Substitutions in a minibinder against ribosomal silencing factor RsfS

Target, RsfS from Bacillota: MKETIDAQVKGILETLYDKKALNILAIPVGDKTVLADWFIVCSGRATPQVKALCDELEDKAAGFGLTLRRREGYAEARWIVLDYGDILVHIFHPEERQYYNMEHLWDTDNGTIRYSEQRDAELR

Starting binder, 80 residues: PSPREIVRRMLERSRKMGRPLQPFSLLMDFPDEVDELAEMVRRGEVSEEELRRAVREEFRRFGVDDSSADMFLEIVESRR

Here is the predicted structure of the unmutated complex.
Amino acid sequence: MKETIDAQVKGILETLYDKKALNILAIPVGDKTVLADWFIVCSGRATPQVKALCDELEDKAAGFGLTLRRREGYAEARWIVLDYGDILVHIFHPEERQYYNMEHLWDTDNGTIRYSEQRDAELR
Amino acid sequence: PSPREIVRRMLERSRKMGRPLQPFSLLMDFPDEVDELAEMVRRGEVSEEELRRAVREEFRRFGVDDSSADMFLEIVESRR
């Protein structure tokens, strides 16, 4: 039985947070594009961590019922995309995160989960 | 300009800028060119198969595999 998309998104968010990803967002994009229902966006501190985040998520994804369709940008590790179909995960180097400012293009005022802020507040 | 020429120029400009050469960076850096490709298909000036062939051929010339080309094609389709 396949996990619900909400459970899949939560699993991804927890994986990234536990692996120390920065500035984790889950953006509902299904009303803006047919590419996916969710973009999950995060940063690593440097290219080795960007790769490590990607590797950890790939290791855990089957446990959430996710099948990888394709992976982009791994070798350079400046902007990796993990395509799980209804969920696209974007893992950025900080310079590329700042340059593209992707969340401003896709983020609405409604429905975005600001996960790093949420979890940091819970731990205080 | 032909679809191949539009795609080739996007890839050349992206590489010259030193940007990650991947499908989403092309959308973000060259949104007008992506929209032009989508419009050419919508207007019937280029078939979907002609666009697919052009994109795959140009991506291969830049050392980018067909999987990346196919994601770019999905991005173009999403803009129609």
């Amino acid at each position: 039985m396949k996990e619900t998309i909400d459970a899949q998104v939560k699993g991804i968010l927890e994986t990234l947070y536990d692996k120390k990803a920065l500035n984790i967002l889950a953006i509902p994009v299904g009303d803006k594009t047919v590419l996916a229902d969710w973009f999950i966006v995060c940063s690593g501190r440097a290219t080795p961590q960007v790769k490590a985040l990607c590797d950890e998520l790939e290791d855990k994804a089957a446990g959430f019922g996710l099948t990888l369709r394709r992976r982009e940008g791994y070798a350079e590790a400046r902007w990796i995309v993990l395509d799980y179909g209804d969920i696209l995960v974007h893992i950025f180097h900080p310079e590329e995160r700042q340059y593209y400012n992707m969340e401003h293009l896709w983020d609405t005022d409604n429905g975005t989960i600001r996960y790093s802020e949420q979890r940091d507040a819970e731990l205080r | 300009p032909s679809p191949r020429e539009i795609v080739r120029r996007m890839l050349e400009r992206s590489r010259k800028m030193g940007r990650p050469l991947q499908p989403f960076s092309l959308l973000m850096d060259f949104p007008d060119e992506v929209d032009e490709l989508a419009e050419m298909v919508r207007r019937g000036e280029v078939s979907e198969e002609e666009l697919r062939r052009a994109v795959r051929e140009e991506f291969r010339r830049f050392g980018v595999d067909d999987s990346s080309a196919d994601m770019f094609l999905e991005i173009v389709e999403s803009r129609r």

The site on the target has a hydrophobic patch around Leu35, Phe39, Trp79, Leu88 and His90. It is flanked by charged strand residues (Arg69, Arg70, Glu72, Asp83) and a helical stretch carrying Glu96, Tyr99, Tyr100, Met102, Leu105 and Trp106. The binder meets it with helix 2, the preceding loop and helix 5.

All structures and binding outcomes here are computed, and none is measured. Each trial modifies the parent sequence, meaning the best binder so far.

Trial 1. With S14Q in place, the binder is predicted to outperform the parent sequence. Ser14, in binder helix 1, makes no lasting contact with the target, whereas Gln14 hydrogen bonds to target Tyr100. The longer side chain probably carries a polar group across a gap that serine cannot span. S14Q is carried forward.

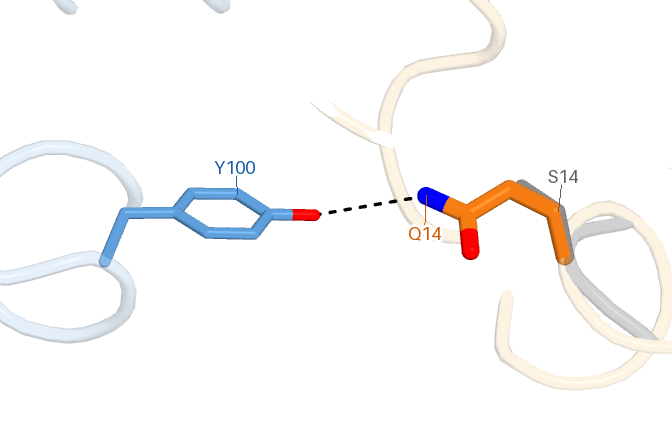
S14Q beside target Tyr100, with the old side chain in gray, the new one in orange and target residues in blue. Only one of the repeated predictions is pictured each time, with dashes for its possible hydrogen bonds; the discussion ignores those that don't recur across predictions.

Trial 2. Honestly, the F24L/D29F/S68L/E74Y mutant looks like a big step backward in the prediction, which finds no reliable placement for it. In the parent, Phe24 fills the target's hydrophobic patch, Asp29 hydrogen bonds to target Tyr99 and Tyr100, Ser68 hydrogen bonds to target Glu72, and Glu74 forms salt bridges with target Arg69 and Arg70. With all these anchors changed together, none can be singled out.

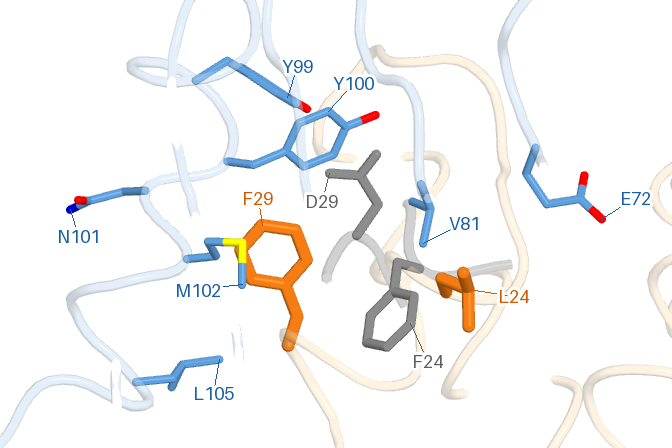
F24L and D29F, with target residues including Glu72, Tyr99, Tyr100 and Met102.

Trial 3. With S25A, the binder is expected to bind about as tightly as the parent sequence. Ser25 in helix 2 rests against target Trp79, and alanine keeps that contact while also touching target Tyr100. The hydroxyl appears dispensable between these aromatic rings. The parent stays as it is.

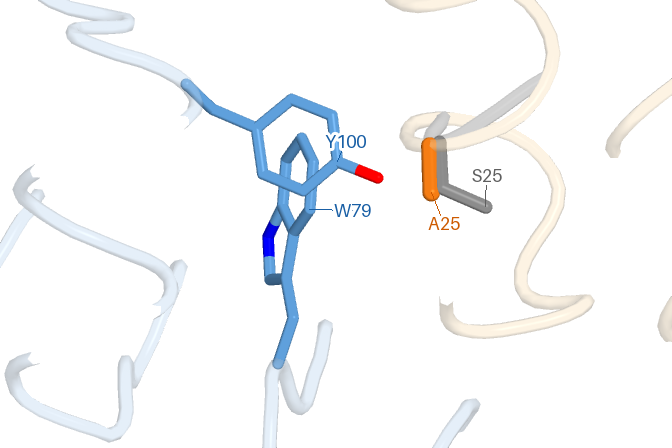
S25A with target Trp79 and Tyr100.

Trial 4. If the binder is given D29S, it will likely bind the target much worse, according to the model. Asp29 in helix 2 lies against target Tyr100 and hydrogen bonds to both it and Tyr99, while serine only grazes target Leu105. Binder Pro20 and Met28 also lose contacts. A carboxylate is a good acceptor for tyrosine hydroxyls, and serine is probably too short to stand in.

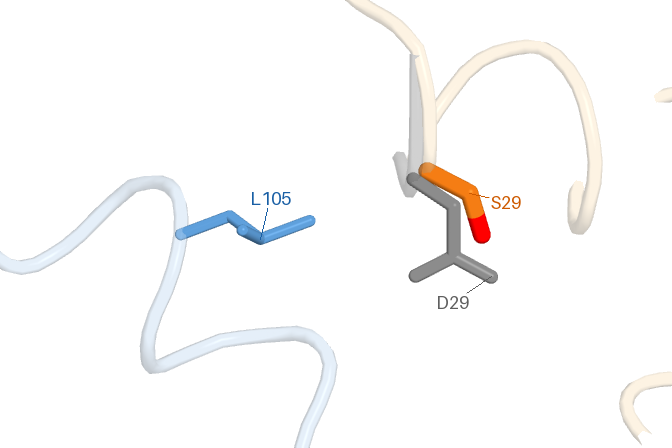
D29S near target Leu105, with the old binder superimposed on the new pose.

Trial 5. As a variant of the parent sequence, M17W/S25V/D29F/S68K is a far weaker predicted binder. The binder shifts, bringing its Trp17, Val25 and Phe29 against target Tyr100, while Lys68 forms a salt bridge with target Glu72. The hydrogen bonds from binder Asp29 and Gln14 disappear. The added hydrophobic contact may be poor compensation for them, though the substitutions are not separated here.

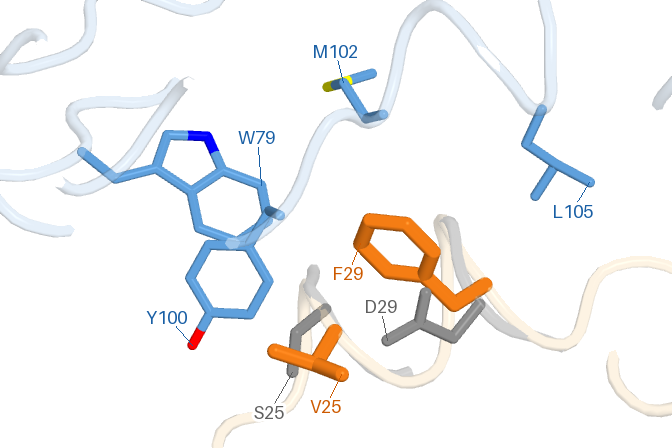
D29F and S25V with target Trp79, Tyr100, Met102 and Leu105, the old binder overlaid on the new pose.

Trial 6. Once F24M is made, the binder is predicted to grip the target about as tightly as the parent sequence does. Met24 in helix 2 keeps phenylalanine's contacts with target Phe39, Trp79 and His90 but gives up Leu35, Leu88 and Met102. A flexible, nonpolar chain apparently serves as well as a ring in this patch. The parent keeps Phe24.

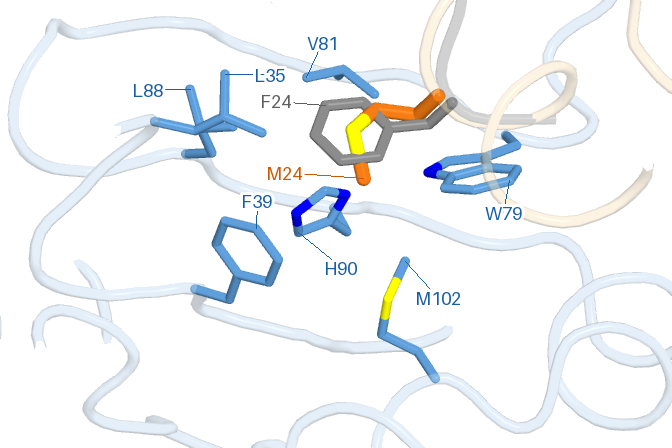
F24M among target Leu35, Phe39, Trp79, Leu88, His90 and Met102.

Trial 7. With S68D in place, the binder is predicted to fall far short of the parent sequence. Ser68 in helix 5 hydrogen bonds to target Glu72, and aspartate replaces that bond with one negative charge pressed against another. Repulsion is the likely cause. Binder Ser67 picks up a hydrogen bond to that glutamate, but binder Pro23 loses touch with it.

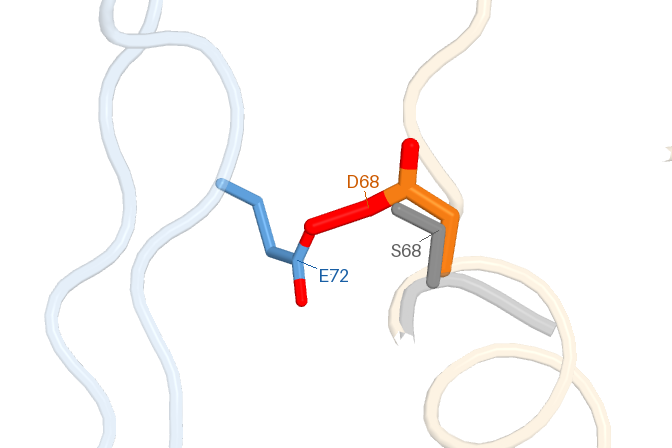
S68D next to target Glu72.

Trial 8. The S68E mutant looks like a major step backward in the model. Glutamate reaches far enough to hydrogen bond to the backbone of target Gly73, yet its charge still sits beside target Glu72, in place of serine's hydrogen bond. Since both acids fare badly, extra length does not seem to relieve the conflict.

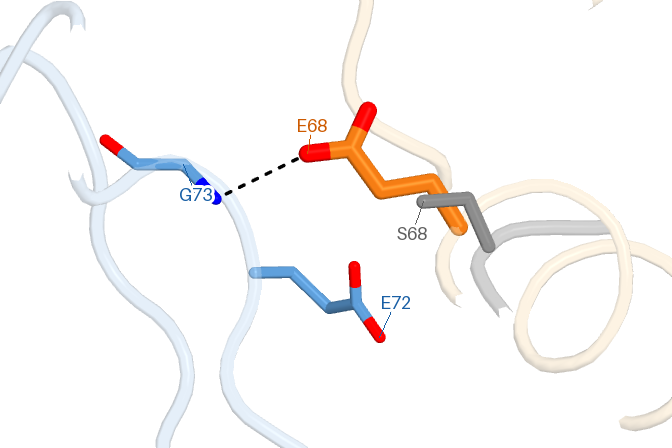
S68E with target Glu72 and Gly73.

Trial 9. With S67N/S68R/E74D/S78E, the binder is expected to bind less tightly. These helix 5 substitutions come with a shift in position. Binder Arg68 pairs with target Glu72, and Glu78, replacing a serine that touched target Leu35, takes over the salt bridges to target Arg69 and Arg70. Binder Asn67 and Asp74 make no stable contact. Across the interface, binder Gln14 and Arg19 lose their bonds to target Tyr100 and Glu96, respectively, so sensible local charge pairing may come at a cost elsewhere.

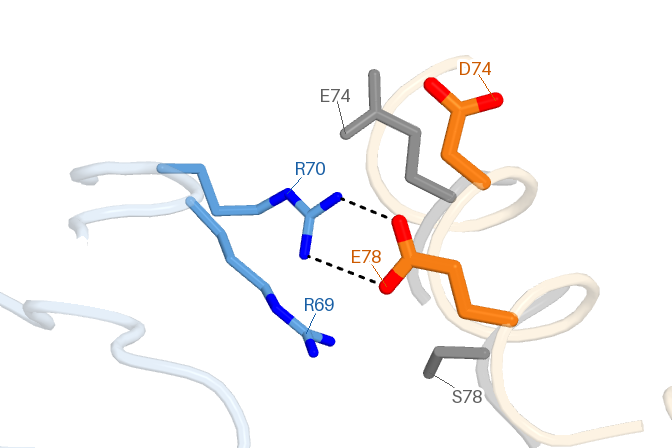
S78E and E74D with target Arg69 and Arg70, the old binder superimposed on the new pose.

Trial 10. Given Q14V/R19Y/F24W/S67Q, the binder will likely bind the target much worse in the prediction. Trp24 keeps phenylalanine's contacts and adds target Val81, and Gln67 stays as peripheral as the serine. However, Val14 cannot hydrogen bond to target Tyr100, and Tyr19 loses arginine's salt bridge to target Glu96. Those polar losses are plausible causes, and tryptophan's own effect remains unknown.

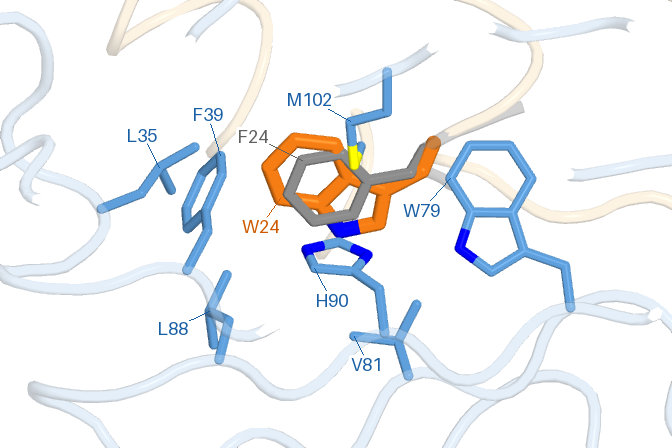
F24W among target Leu35, Phe39, Trp79, Val81, Leu88, His90 and Met102.

Trial 11. As a variant of the parent sequence, F24Y is a weaker predicted binder. Tyrosine keeps phenylalanine's contacts except for target Met102, while binder Pro20 and Pro23 come away from target Trp79 and Glu72, respectively. The added hydroxyl probably suits this largely nonpolar patch poorly, since burying it costs its hydrogen bonds to water.

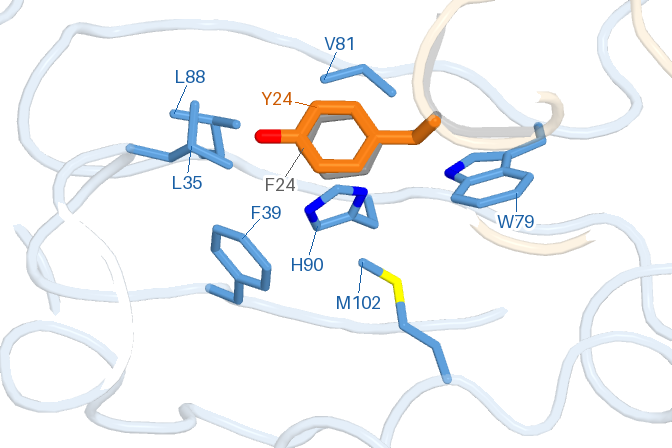
F24Y with target Leu35, Phe39, Trp79, Leu88, His90 and Met102.

Trial 12. Once P23Y is made, the binder is predicted to grip the target far more loosely than the parent sequence does. Pro23 sits at the start of helix 2 against target Glu72, and the tyrosine variant has no dependable bound structure. A large ring may not fit, or proline may be needed to shape the helix entry, but there are no new contacts to settle it.

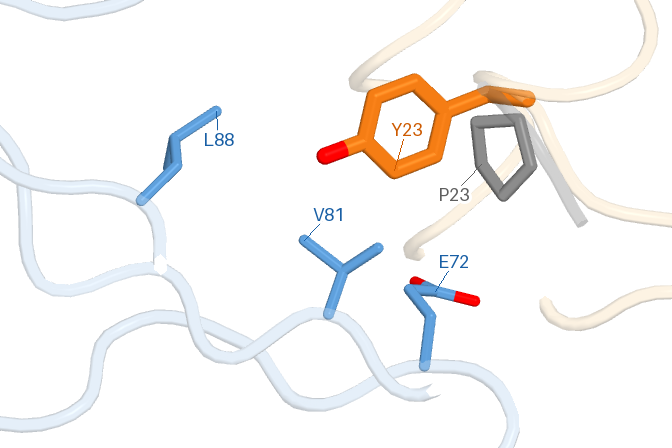
P23Y with target Glu72, Val81 and Leu88.

Trial 13. With F24Q in place, the binder is predicted to underperform the parent sequence by a wide margin. Of phenylalanine's partners on the target, glutamine retains only Trp79 and His90, and binder Gln14 loses its hydrogen bond to target Tyr100. Methionine is similar in size and is tolerated, which points to polarity as the problem.

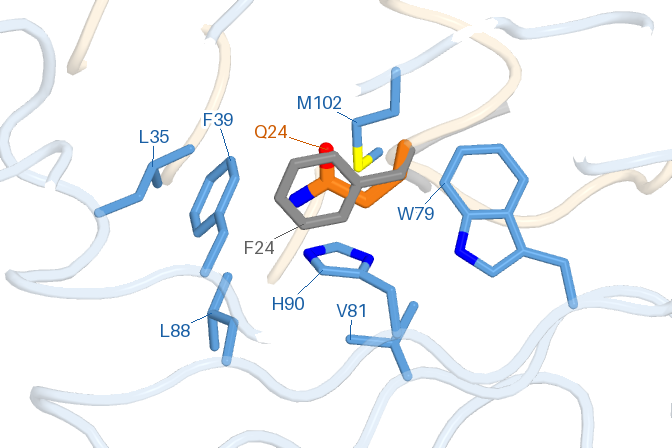
F24Q among target Leu35, Phe39, Trp79, Leu88 and His90.

Trial 14. Honestly, the R19K mutant looks like a step backward in the model. Like arginine, lysine in this binder loop forms a salt bridge with target Glu96 and lies against target Tyr99. The only contact lost is between binder Pro20 and target Trp79, which also happens harmlessly with S25A, so the contacts do not explain the drop.

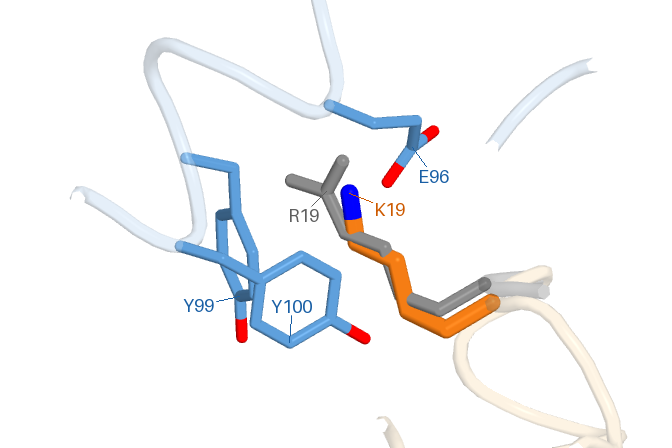
R19K with target Glu96, Tyr99 and Tyr100.

Trial 15. With L21E/Q22E/F24L/S78K, the binder is expected to bind far less tightly, and no trustworthy complex emerges. In the parent, Leu21 is peripheral, Gln22 hydrogen bonds to the backbone of target Trp79, Phe24 fills the hydrophobic patch and Ser78 touches target Leu35. The new charges may be unwelcome, and F24L also appears in trial 2, but leucine is never tested alone.

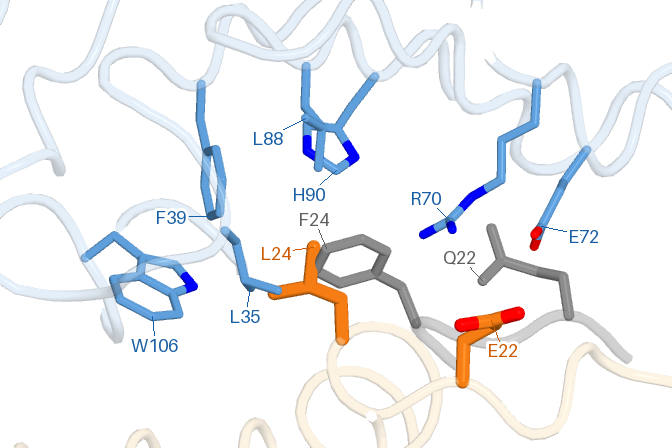
F24L and Q22E with target residues including Leu35, Phe39, Arg70, Glu72 and His90.

Trial 16. If the binder is given F24M/S25A/L27F/M71F, it is predicted to bind the target better. Phe27 in helix 2 settles against target Trp106, which leucine only brushes. Phe71 in helix 5 keeps methionine's contacts with target Arg70 and Glu72 but leaves Asp83. Met24 and Ala25 both touch target Trp79, and each is neutral alone. That hints at the new phenylalanines, although neither is isolated and the substitutions may cooperate. All four are carried forward.

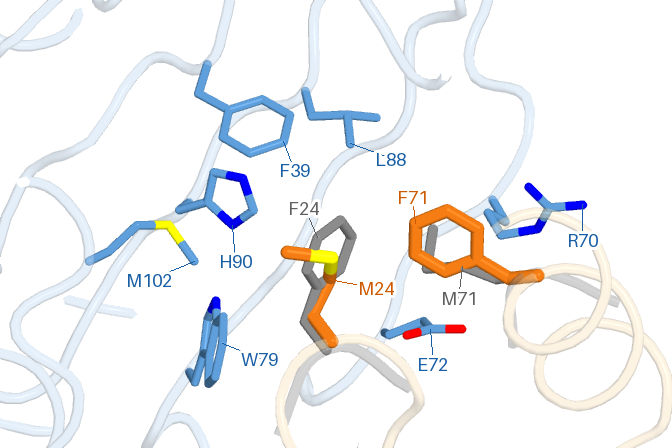
F24M and M71F with target Phe39, Arg70, Glu72, Trp79 and His90.

Trial 17. As a variant of the new parent sequence, D29A/S67M/F71L/S78I is a much weaker predicted binder. Ala29 still touches target Tyr100 but cannot make aspartate's hydrogen bonds, and Met67 trades serine's hydrogen bond to target Arg70 for contact with Arg69. The binder shifts, moving its Leu71 onto target Leu35 and its Ile78 onto target Thr33. Losing Asp29 is a reasonable suspect given trial 4, though the other substitutions may contribute.

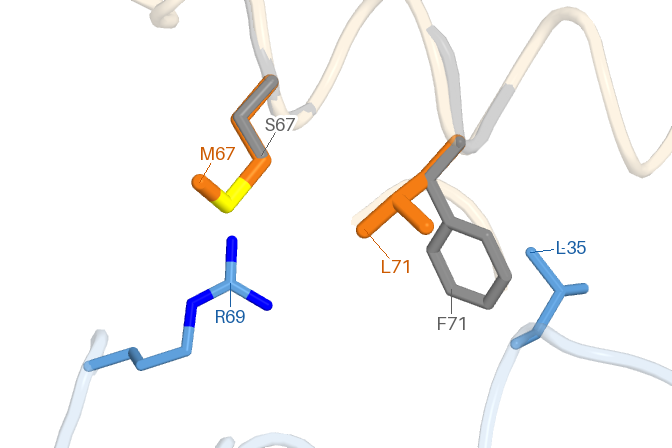
F71L and S67M with target Leu35 and Arg69, the old binder overlaid on the new pose.

The best design overall comes from trial 16 and carries S14Q/F24M/S25A/L27F/M71F. It is predicted to bind better than the starting binder, with a confidently modelled interface.

Final binder: PSPREIVRRMLERQRKMGRPLQPMALFMDFPDEVDELAEMVRRGEVSEEELRRAVREEFRRFGVDDSSADFFLEIVESRR

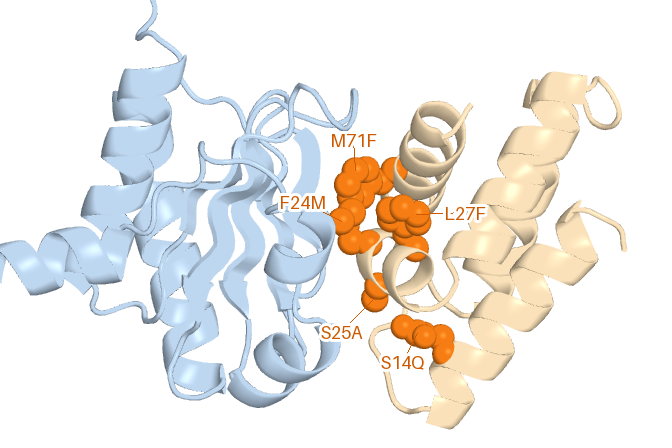
The final complex, with the target in pale blue, the binder in pale orange and side chains that differ from the start as orange spheres.

For this target, the predictions favor a hydrophobic center held in place by specific polar contacts. Binder position 24 wants phenylalanine or methionine against target Phe39, Trp79 and His90, with proline before it and serine or alanine after it. Binder Gln14 and Asp29 supply hydrogen bonds to the target's tyrosines, and arginine is preferred to lysine at binder position 19, opposite target Glu96. In helix 5, the favored design keeps a small, neutral Ser68 bonded to target Glu72, and Glu74 paired with target Arg69 and Arg70. Phenylalanines at binder positions 27 and 71 are supported only as part of a combination.

The predictions argue against polar groups at binder position 24, acids at 68, tyrosine at 23 and replacing Asp29. Extra contacts alone are no guarantee, as every variant that shifts the binder on the target is predicted to bind worse.